# Substitutions in an antibody Fv against a fungal cytoplasmic protein

Target, a cytoplasmic protein from fungi or possibly one domain of it: MSTTNLANPITSATLTIRLIKSFEFRTTKNLILKGIDLTNTTVEDLVNICKQEITTQSRFKPFRTVDLNCIKLYTQAHGHKTTNLIINVDNHHWIIDNWSQKLSDIEIDENETELSLFNRDLYDQFIQNPEIKWE

Starting Fv (each chain numbered sequentially, with H: for heavy, L: for light and no prefix for the target): VH: QVQLVQSGAEVKKPGASVKVSCKASGYTSPTAAINWVRQAPGQGLEWMGDIYFGMDEGQYDKKFQGRVTMTRDTSISTAYMELSRLRSDDTAVYYCARSKFEPDAGPYIDVWGQGTTVTVSS VL: DIQMTQSPSFLSASVGDRVTITCRASQGIDNYLAWYQQKPEKAPKRLIYAADILASGVPSRFSGSGSGTEFTLTISSLQPEDFATYYCQQYDDYPRTFGQGTKLEIK

Folding the sequences together gives this model.
């Protein structure tokens, strides 16, 4: 609870968004969002904030050419860590399909929660490749 | 429908600081940002930085890096710009301007505040 | 930084005239270009965003075109209220940058 405490309330939380342009070439970059009200921000709002940051910062220009249309929970919240995975491949159901939901309503209610933002077709191709790391 | 109302004119001496407020009436979306743009007498528009209501972190032009701090208080729909170590060439009208994000059009400015005149003189 | 160059800096024209103001970016900015109108001692007012989308409430005599590095603002038939200073602004990258402005005066 040290990182998700009263000093970092649910109404002003920090989220890490793992942007993935390419699974094949491991082209990724982390976007840190601060001061997010998890009780009043929808998944759609969050994705639009991410896209806005990508269009407004030169370090993210490579990510302007990929259709970032899928968002998935990337877990380190339970203390378990698999090695340097680009994305959590074990929990396909952590893909968030209903973007009208508030973040806190779908258990994104802790400071420093990590999510992955990527292209769905590229993800589907990636998880079918026998060379990817599943475990 | 949305209006931006700024704090009143300020007269400051060199070396001082000024803090200008910008209150948005009506709804403020998490993807809305407040831009700060200044205009020296007889000059064009100069972008200083922005801050989003959905994020508590400002982005500043390098010209002002280290002298400017932009903040917001979402509970009262108000953004602030503080400029420190003022010089006479900081004399300008300071505008706040809201931008809204649309995926195919990007973050364009849709409403401007009335401006706040800051005069820096000895 | 992306430099925005407007031309002309000053334009004298009559009511009823068609005028064109140009704006050039120092690098490609796609369609992330806006136009503003500013009258003396007033805040700027939005006209066009995304290069060619007319903002709500702006008269249809205003139009924008262009992409990449070259952009134009056209007023098809000048009205008395159109005499003002016009600015282009890119929002493709940080920092945001404005053109130096075009002052449009009555002949």
């Amino acid at each position: 609870m040290s990182t998700t405490n009263l000093a970092n309330p649910i109404t002003s939380a920090t989220l890490t968004i793992r942007l993935i342009k390419s699974f094949e070439f491991r082209t990724t970059k982390n976007l840190i969002l601060k001061g997010i009200d998890l009780t009043n921000t929808t998944v759609e709002d969050l994705v639009n904030i991410c896209k806005q940051e990508i269009t407004t910062q030169s370090r993210f220009k490579p990510f302007r050419t990929v259709d970032l249309n899928c968002i998935k929970l990337y877990t380190q919240a339970h203390g378990h860590k698999t090695t340097n995975l680009i994305i959590n491949v074990d929990n396909h159901h952590w893909i968030i399909d209903n973007w009208s939901q508030k973040l806190s309503d779908i258990e994104i209610d802790e400071n420093e929660t990590e999510l992955s933002l990527f292209n769905r077709d590229l993800y589907d191709q990636f998880i079918q490749n026998p060379e990817i790391k599943w475990e | 429908q949305v209006q931006l109302v700024q704090s009143g004119a300020e007269v400051k001496k060199p070396g001082a600081s000024v803090k200008v407020s910008c209150k948005a009436s009506g709804y403020t979306s998490p993807t809305a940002a407040i831009n700060w743009v200044r205009q020296a007498p007889g000059q064009g528009l100069e972008w200083m930085g922005d801050i989003y209501f959905g994020m508590d972190e400002g982005q500043y032009d390098k010209k002002f890096q280290g002298r400017v701090t932009m903040t917001r208080d979402t509970s009262i729909s108000t953004a602030y710009m503080e400029l420190s170590r003022l010089r006479s060439d900081d004399t300008a009208v300071y505008y706040c301007a809201r931008s809204k994000f649309e995926p195919d059009a990007g973050p364009y400015i849709d409403v401007w505040g009335q401006g706040t005149t800051v005069t820096v003189s000895s | 930084d992306i430099q925005m160059t407007q031309s002309p800096s000053f334009l004298s024209a009559s009511v009823g005239d068609r005028v064109t103001i140009t704006c050039r970016a120092s690098q490609g900015i796609d369609n992330y270009l806006a136009w503003y109108q500013q009258k003396p001692e007033k805040a700027p007012k939005r006209l066009i965003y995304a290069a060619d989308i007319l903002a709500s409430g702006v008269p249809s005599r205003f139009s924008g075109s262009g992409s990449g590095t070259e952009f134009t603002l056209t007023i098809s038939s000048l009205q008395p209220e159109d005499f003002a200073t016009y600015y282009c602004q890119q929002y493709d990258d940080y920092p945001r940058t404005f053109g130096q402005g075009t002052k449009l005066e009555i002949k």

Every structure and every verdict on binding here comes from computation rather than measurement.

## H:F101→G

The substitution H:F101→G is predicted to diminish binding. In the starting design, this CDR-H3 phenylalanine rests against K51 and Q52 on a target helix. Both are polar at their tips, but their carbon stems offer a surface for a ring. Glycine removes the side chain altogether, which probably forfeits that packing, although the mutant cannot be placed reliably on the target. The starting Fv remains the working design.

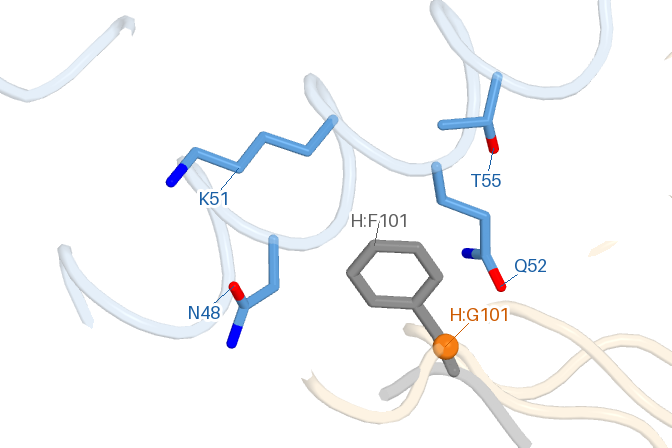
H:F101→G overlaid on the earlier design's pose, with the old side chain in gray, the new residue in orange and target N48, K51, Q52 and T55 in blue. Throughout, dashed lines are the polar contacts of just the one model drawn; the discussion ignores those that don't recur across predictions.

## H:G54→M

H:G54→M is predicted to impair binding and is set aside. This CDR-H2 glycine only grazes target G35 and I36, and the methionine mutant has no dependable modelled arrangement. A residue with so little contact can still matter: glycine fits tight spaces and allows backbone angles that other residues resist. Either property could be at work here.

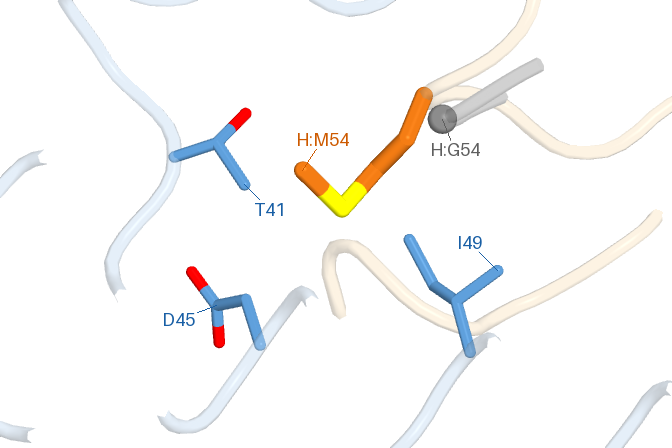
H:G54→M with target T41, D45 and I49.

## H:G54→S

The smaller change H:G54→S is also predicted to diminish binding, so glycine stays. What replaces its light touch on G35 and I36 is unclear, because the mutant's placement is uncertain. Since serine is small and polar while methionine is long and nonpolar, the cost may come from having a side chain here at all.

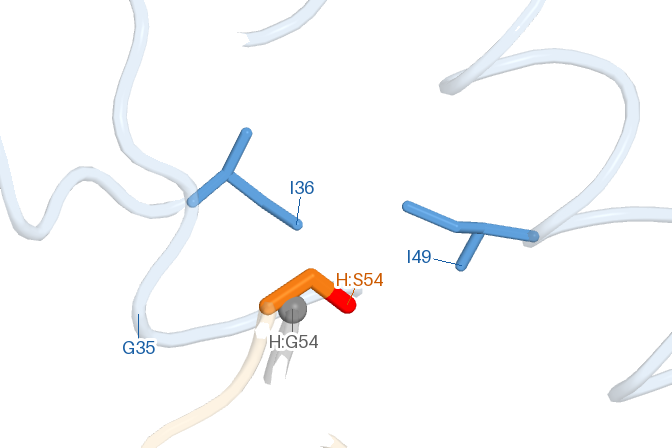
H:G54→S beside target G35, I36 and I49.

## L:D93→Y

In CDR-L3, L:D93→Y is predicted to impair binding and is not kept. The aspartate lies against S58 in a target loop and hydrogen-bonds to its backbone. A short carboxylate is well suited to accepting a bond from a backbone NH, and tyrosine probably cannot reproduce that geometry. The mutant's own contacts are too uncertain to confirm this.

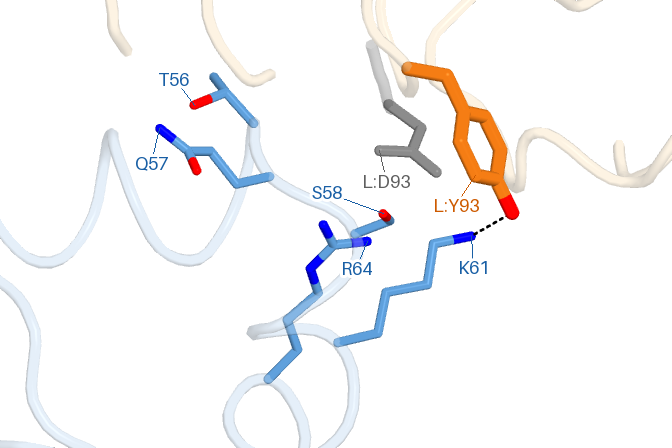
L:D93→Y among target T56, Q57, S58, K61 and R64.

## H:F101→Q

H:F101→Q is predicted to diminish binding, leaving the working design unchanged. No trustworthy structure emerges to compare with the phenylalanine's packing against K51 and Q52. Glutamine has much of the same reach but is narrower, more flexible and polar, which suggests that length alone does not satisfy this position.

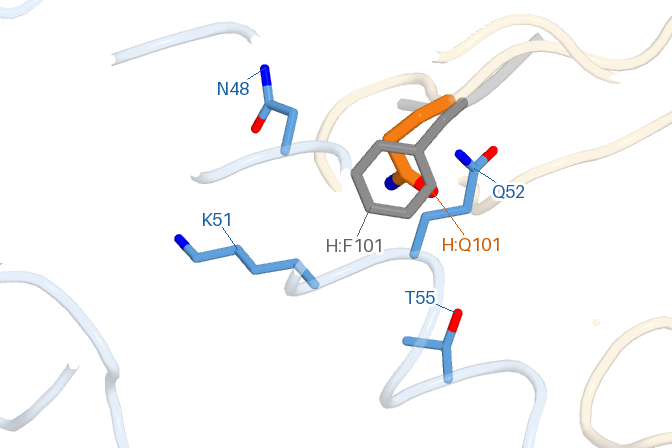
H:F101→Q overlaid on the earlier design's pose, with target N48, K51, Q52 and T55.

## L:R96→S

Shortening a CDR-L3 side chain through L:R96→S is predicted to impair binding. The arginine leans on target T56, and serine is probably too short to span the same gap. That remains an inference, as the mutant's position on the target is unresolved. Arginine is retained.

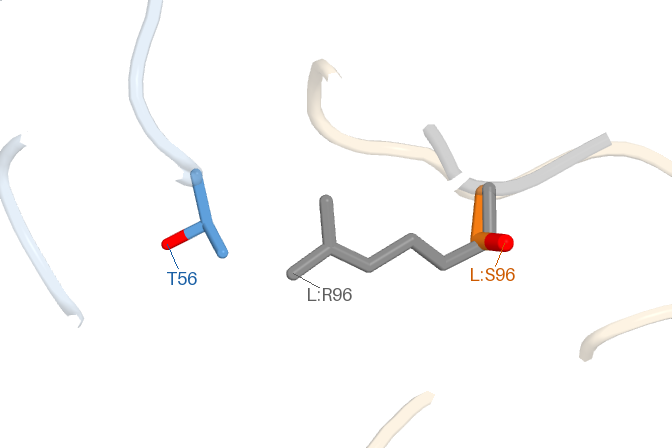
L:R96→S near target T56.

## H:D56→T

H:D56→T is predicted to boost binding greatly, and this mutant becomes the working design. The CDR-H2 aspartate meets the target through a backbone-to-backbone hydrogen bond with K34, on a strand. With threonine, the backbone pairs with G35 instead, and the residue also hydrogen-bonds to S12 and sits against both S12 and G35.

Its neighbors adjust too. H:T31 gains contact with D45 and H:Y52 with I49, while H:M55 exchanges I49 for K34. Threonine offers a hydroxyl for bonding and a methyl for packing, without a charge that is costly to remove from water. This plausibly lets the loop settle more closely along the strand.

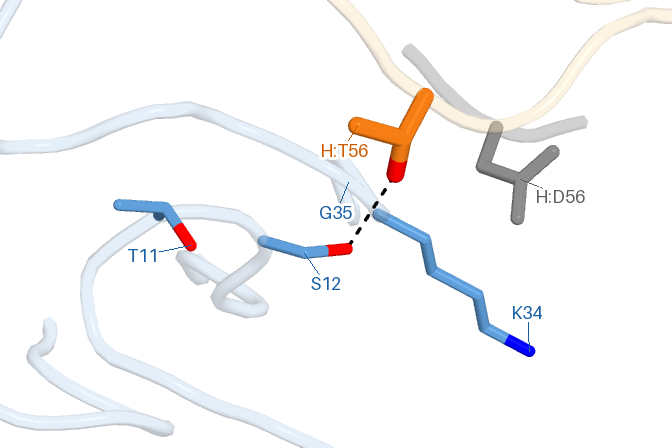
H:D56→T with target T11, S12, K34 and G35.

## H:F101→P

H:F101→P is predicted to impair binding severely and is discarded. The modelled complex is too uncertain to show what follows the loss of the phenyl ring from K51 and Q52. Proline lacks that ring's reach, restricts the backbone and removes its NH, so it may distort CDR-H3 as well.

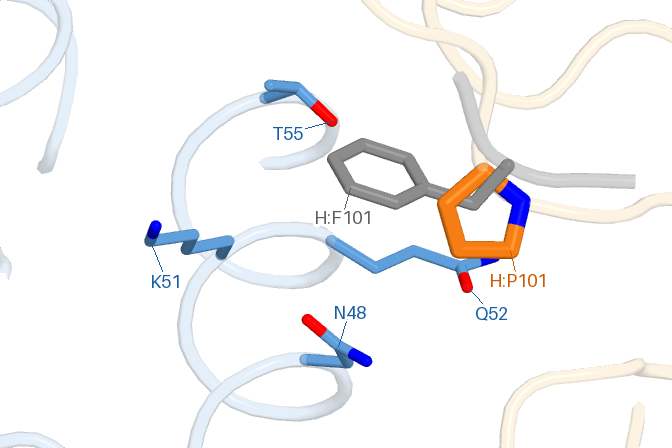
H:F101→P facing target N48, K51, Q52 and T55.

## H:P107→A

Further along CDR-H3, H:P107→A is predicted to improve binding, and it joins H:D56→T in the working design. Proline presses against target T56, whereas alanine merely brushes Q52, T55 and T56. Meanwhile H:F101 adds T55 to its contacts. The benefit may therefore be indirect, with a smaller, less constrained residue allowing the phenylalanine to lie more fully along the helix.

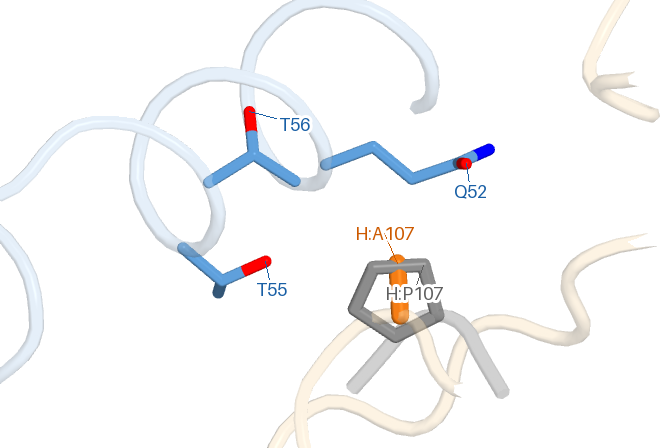
H:P107→A next to target Q52, T55 and T56.

## L:D52→S

L:D52→S is predicted to leave binding essentially unchanged and is not carried forward. Neither residue makes a consistent target contact from this CDR-L2 position. A hydrogen bond appears elsewhere, between L:R96 and the backbone of target T56, but brings no evident advantage.

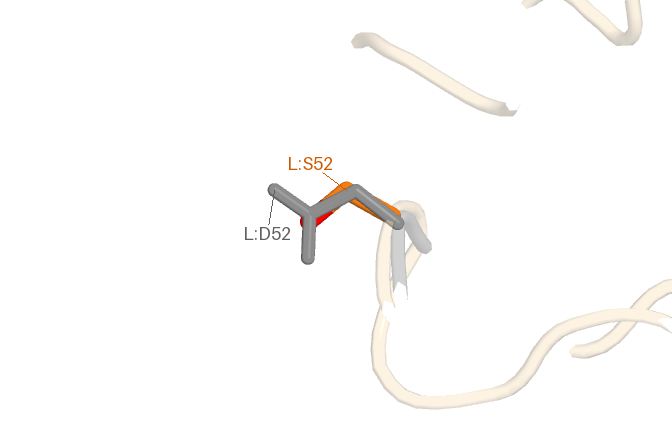
L:D52→S, with no target residue near enough to be drawn.

## H:M55→R

H:M55→R is predicted to diminish binding, so methionine stays. In the current working design it nestles among L33, K34, I36 and I49, a largely nonpolar patch. Arginine trades that packing for a hydrogen bond to the K34 backbone and a salt bridge with E53.

Nearby, H:T31 loses its D45 contact and its backbone bond to Q52, and H:Y52 parts from I49. New contacts form between H:P30 and I49, H:T31 and Q52, and L:R96 and the target's T56 backbone. These gains, salt bridge included, apparently do not repay the disrupted fit.

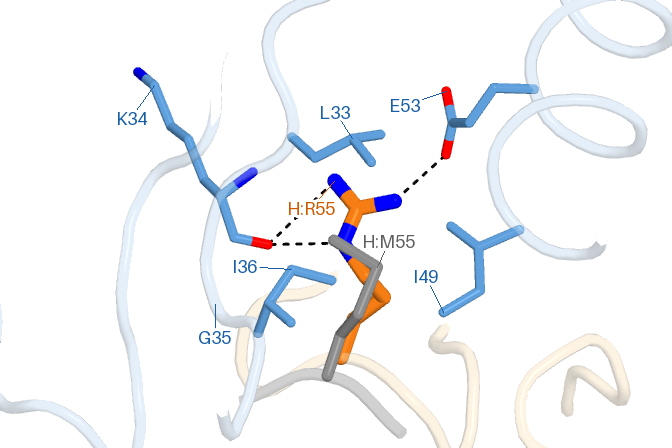
H:M55→R with target L33, K34, G35, I36, I49 and E53.

## H:F101→I

The substitution H:F101→I is predicted to diminish binding sharply and is dropped. Phenylalanine now spans K51, Q52 and T55, while the isoleucine mutant yields no reliable binding geometry. Isoleucine is hydrophobic too, but it branches near the backbone and has no flat face. Shape therefore seems to matter here beyond nonpolar character.

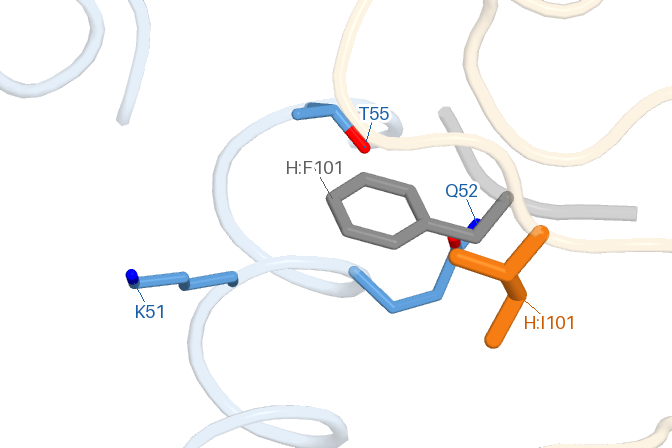
H:F101→I beside target K51, Q52 and T55.

## L:D93→E

L:D93→E is predicted to impair binding greatly, and the working design keeps its aspartate. That residue fits against Q57 and S58 and hydrogen-bonds to both the backbone and side chain of S58. Glutamate retains only the side-chain bond, and neighboring L:Y94 loses its hydrogen bond to E53. Because the charge is unchanged, the likely cause is the extra methylene, which would push the carboxylate out of position.

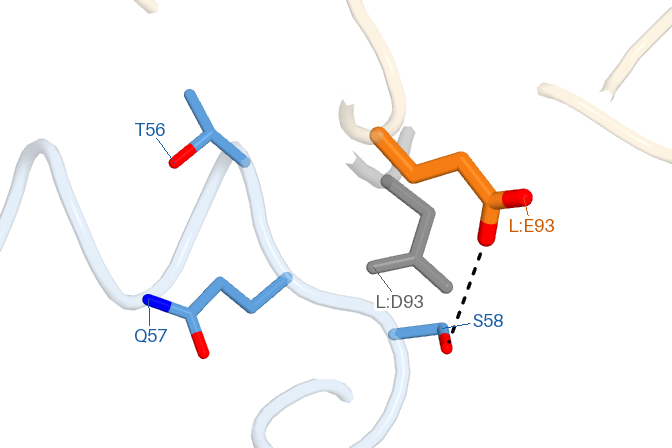
L:D93→E alongside target T56, Q57 and S58.

## H:G54→H

H:G54→H is predicted to diminish binding by a large margin and is not adopted. Glycine skims G35, I36, D37 and T41, whereas histidine makes firm contact with I49. However, H:Y52 loses I49, and H:T31 gives up both D45 and its backbone bond to Q52. The bond from L:R96 to the target's T56 backbone appears again. Histidine seems to displace its neighbors, which agrees with the serine and methionine results in suggesting little tolerance for a side chain.

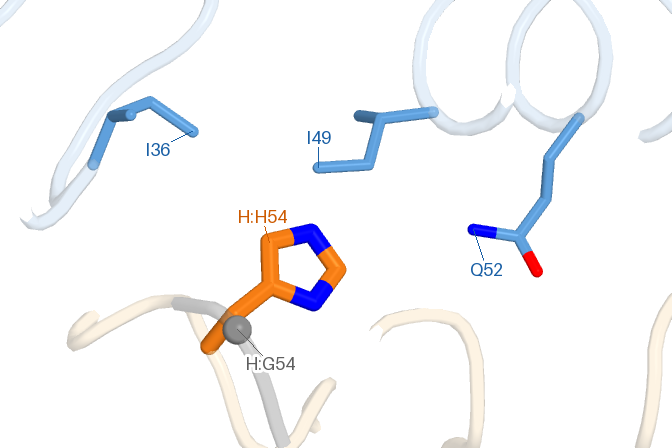
H:G54→H near target I36, I49 and Q52.

## H:A33→K

In CDR-H1, H:A33→K is predicted to boost binding, and it enters the working design. Alanine has no lasting contact with the target, but lysine reaches E53 and forms a salt bridge. H:M55 also gains contact with G35, and L:R96 bonds to the backbone of target T56.

That last bond also occurs in mutants with no predicted gain, so the salt bridge is the likelier explanation. Compare H:M55→R, which reaches the same glutamate at the expense of packing. Here the charge comes from a position with no steady contacts to lose.

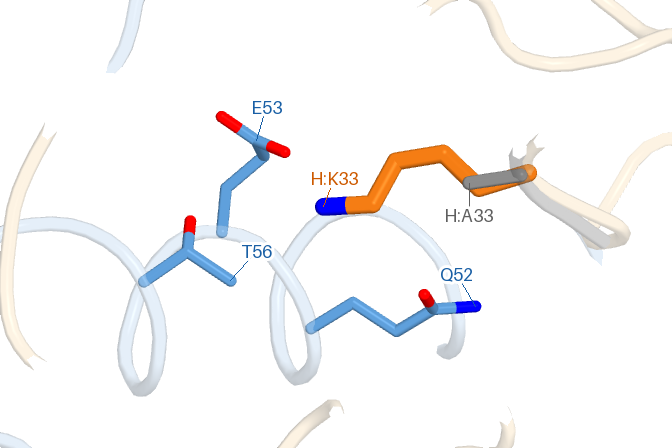
H:A33→K with target Q52, E53 and T56.

## H:F101→E

H:F101→E is predicted to impair binding, so phenylalanine remains. The ring covers K51, Q52 and T55, but glutamate keeps only Q52, and H:T31 loses contact with N48. A negative charge might seem a good partner for K51, yet no salt bridge appears. This part of the helix seems to serve mainly as a packing surface.

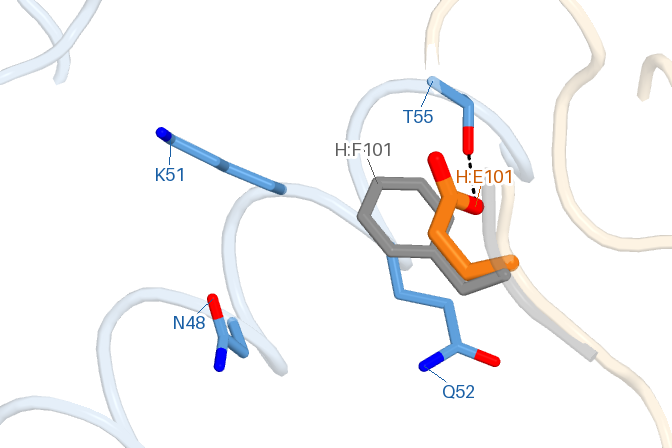
H:F101→E facing target N48, K51, Q52 and T55.

## H:M55→Y

H:M55→Y is predicted to diminish binding and is left out. Methionine runs along the strand from L33 to I36, while tyrosine touches I36 and I49 and abandons the rest. As with arginine, a larger residue with a polar end seems less able to follow this surface. The salt bridge between L:D30 and K61 also disappears, a change the local contacts do not explain.

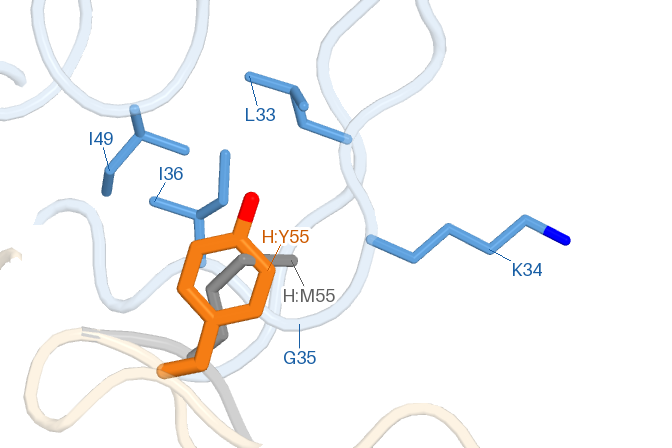
H:M55→Y among target L33, K34, G35, I36 and I49.

## H:A33→K + H:D56→T + H:P107→A

The best design of the series carries H:A33→K + H:D56→T + H:P107→A, with the light chain unchanged. Together these substitutions are predicted to improve binding greatly over the starting Fv, and the interface is modelled with confidence.

Final Fv: VH: QVQLVQSGAEVKKPGASVKVSCKASGYTSPTAKINWVRQAPGQGLEWMGDIYFGMTEGQYDKKFQGRVTMTRDTSISTAYMELSRLRSDDTAVYYCARSKFEPDAGAYIDVWGQGTTVTVSS VL: DIQMTQSPSFLSASVGDRVTITCRASQGIDNYLAWYQQKPEKAPKRLIYAADILASGVPSRFSGSGSGTEFTLTISSLQPEDFATYYCQQYDDYPRTFGQGTKLEIK

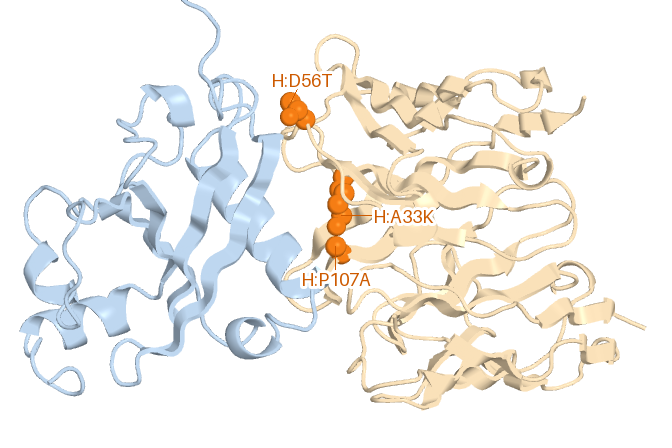
The whole final complex, with the target in pale blue, the Fv in pale orange and the side chains that differ from the start as orange spheres.

## What this target wants from a binder

Along the target's L33–I36 strand, the predictions favor a flexible nonpolar side chain at H:55 and a small hydroxyl-bearing one at H:56 that can reach S12, as methionine and threonine provide. Beside them, glycine at H:54 fares better than every replacement tried.

On the helix, they favor phenylalanine at H:101 across K51, Q52 and T55, though other aromatics are untested, along with alanine over proline at H:107. A positive charge suits E53 when it comes from lysine at H:33. H:P30, H:T31 and H:Y52 also line this helix in the model, but no mutant tests them.

In the light chain, the predictions favor the short aspartate at L:93 against S58 and the long arginine at L:96 against target T56. Untested contacts complete this side, including L:Y32, L:Y94, and the acidic L:D30 and L:D92 at the basic patch formed by K61 and R64.

The changes to avoid, by these predictions, are adding a side chain at H:54, removing the aromatic ring at H:101, enlarging L:93, shortening L:96, and trading the packing at H:55 for charge or bulk.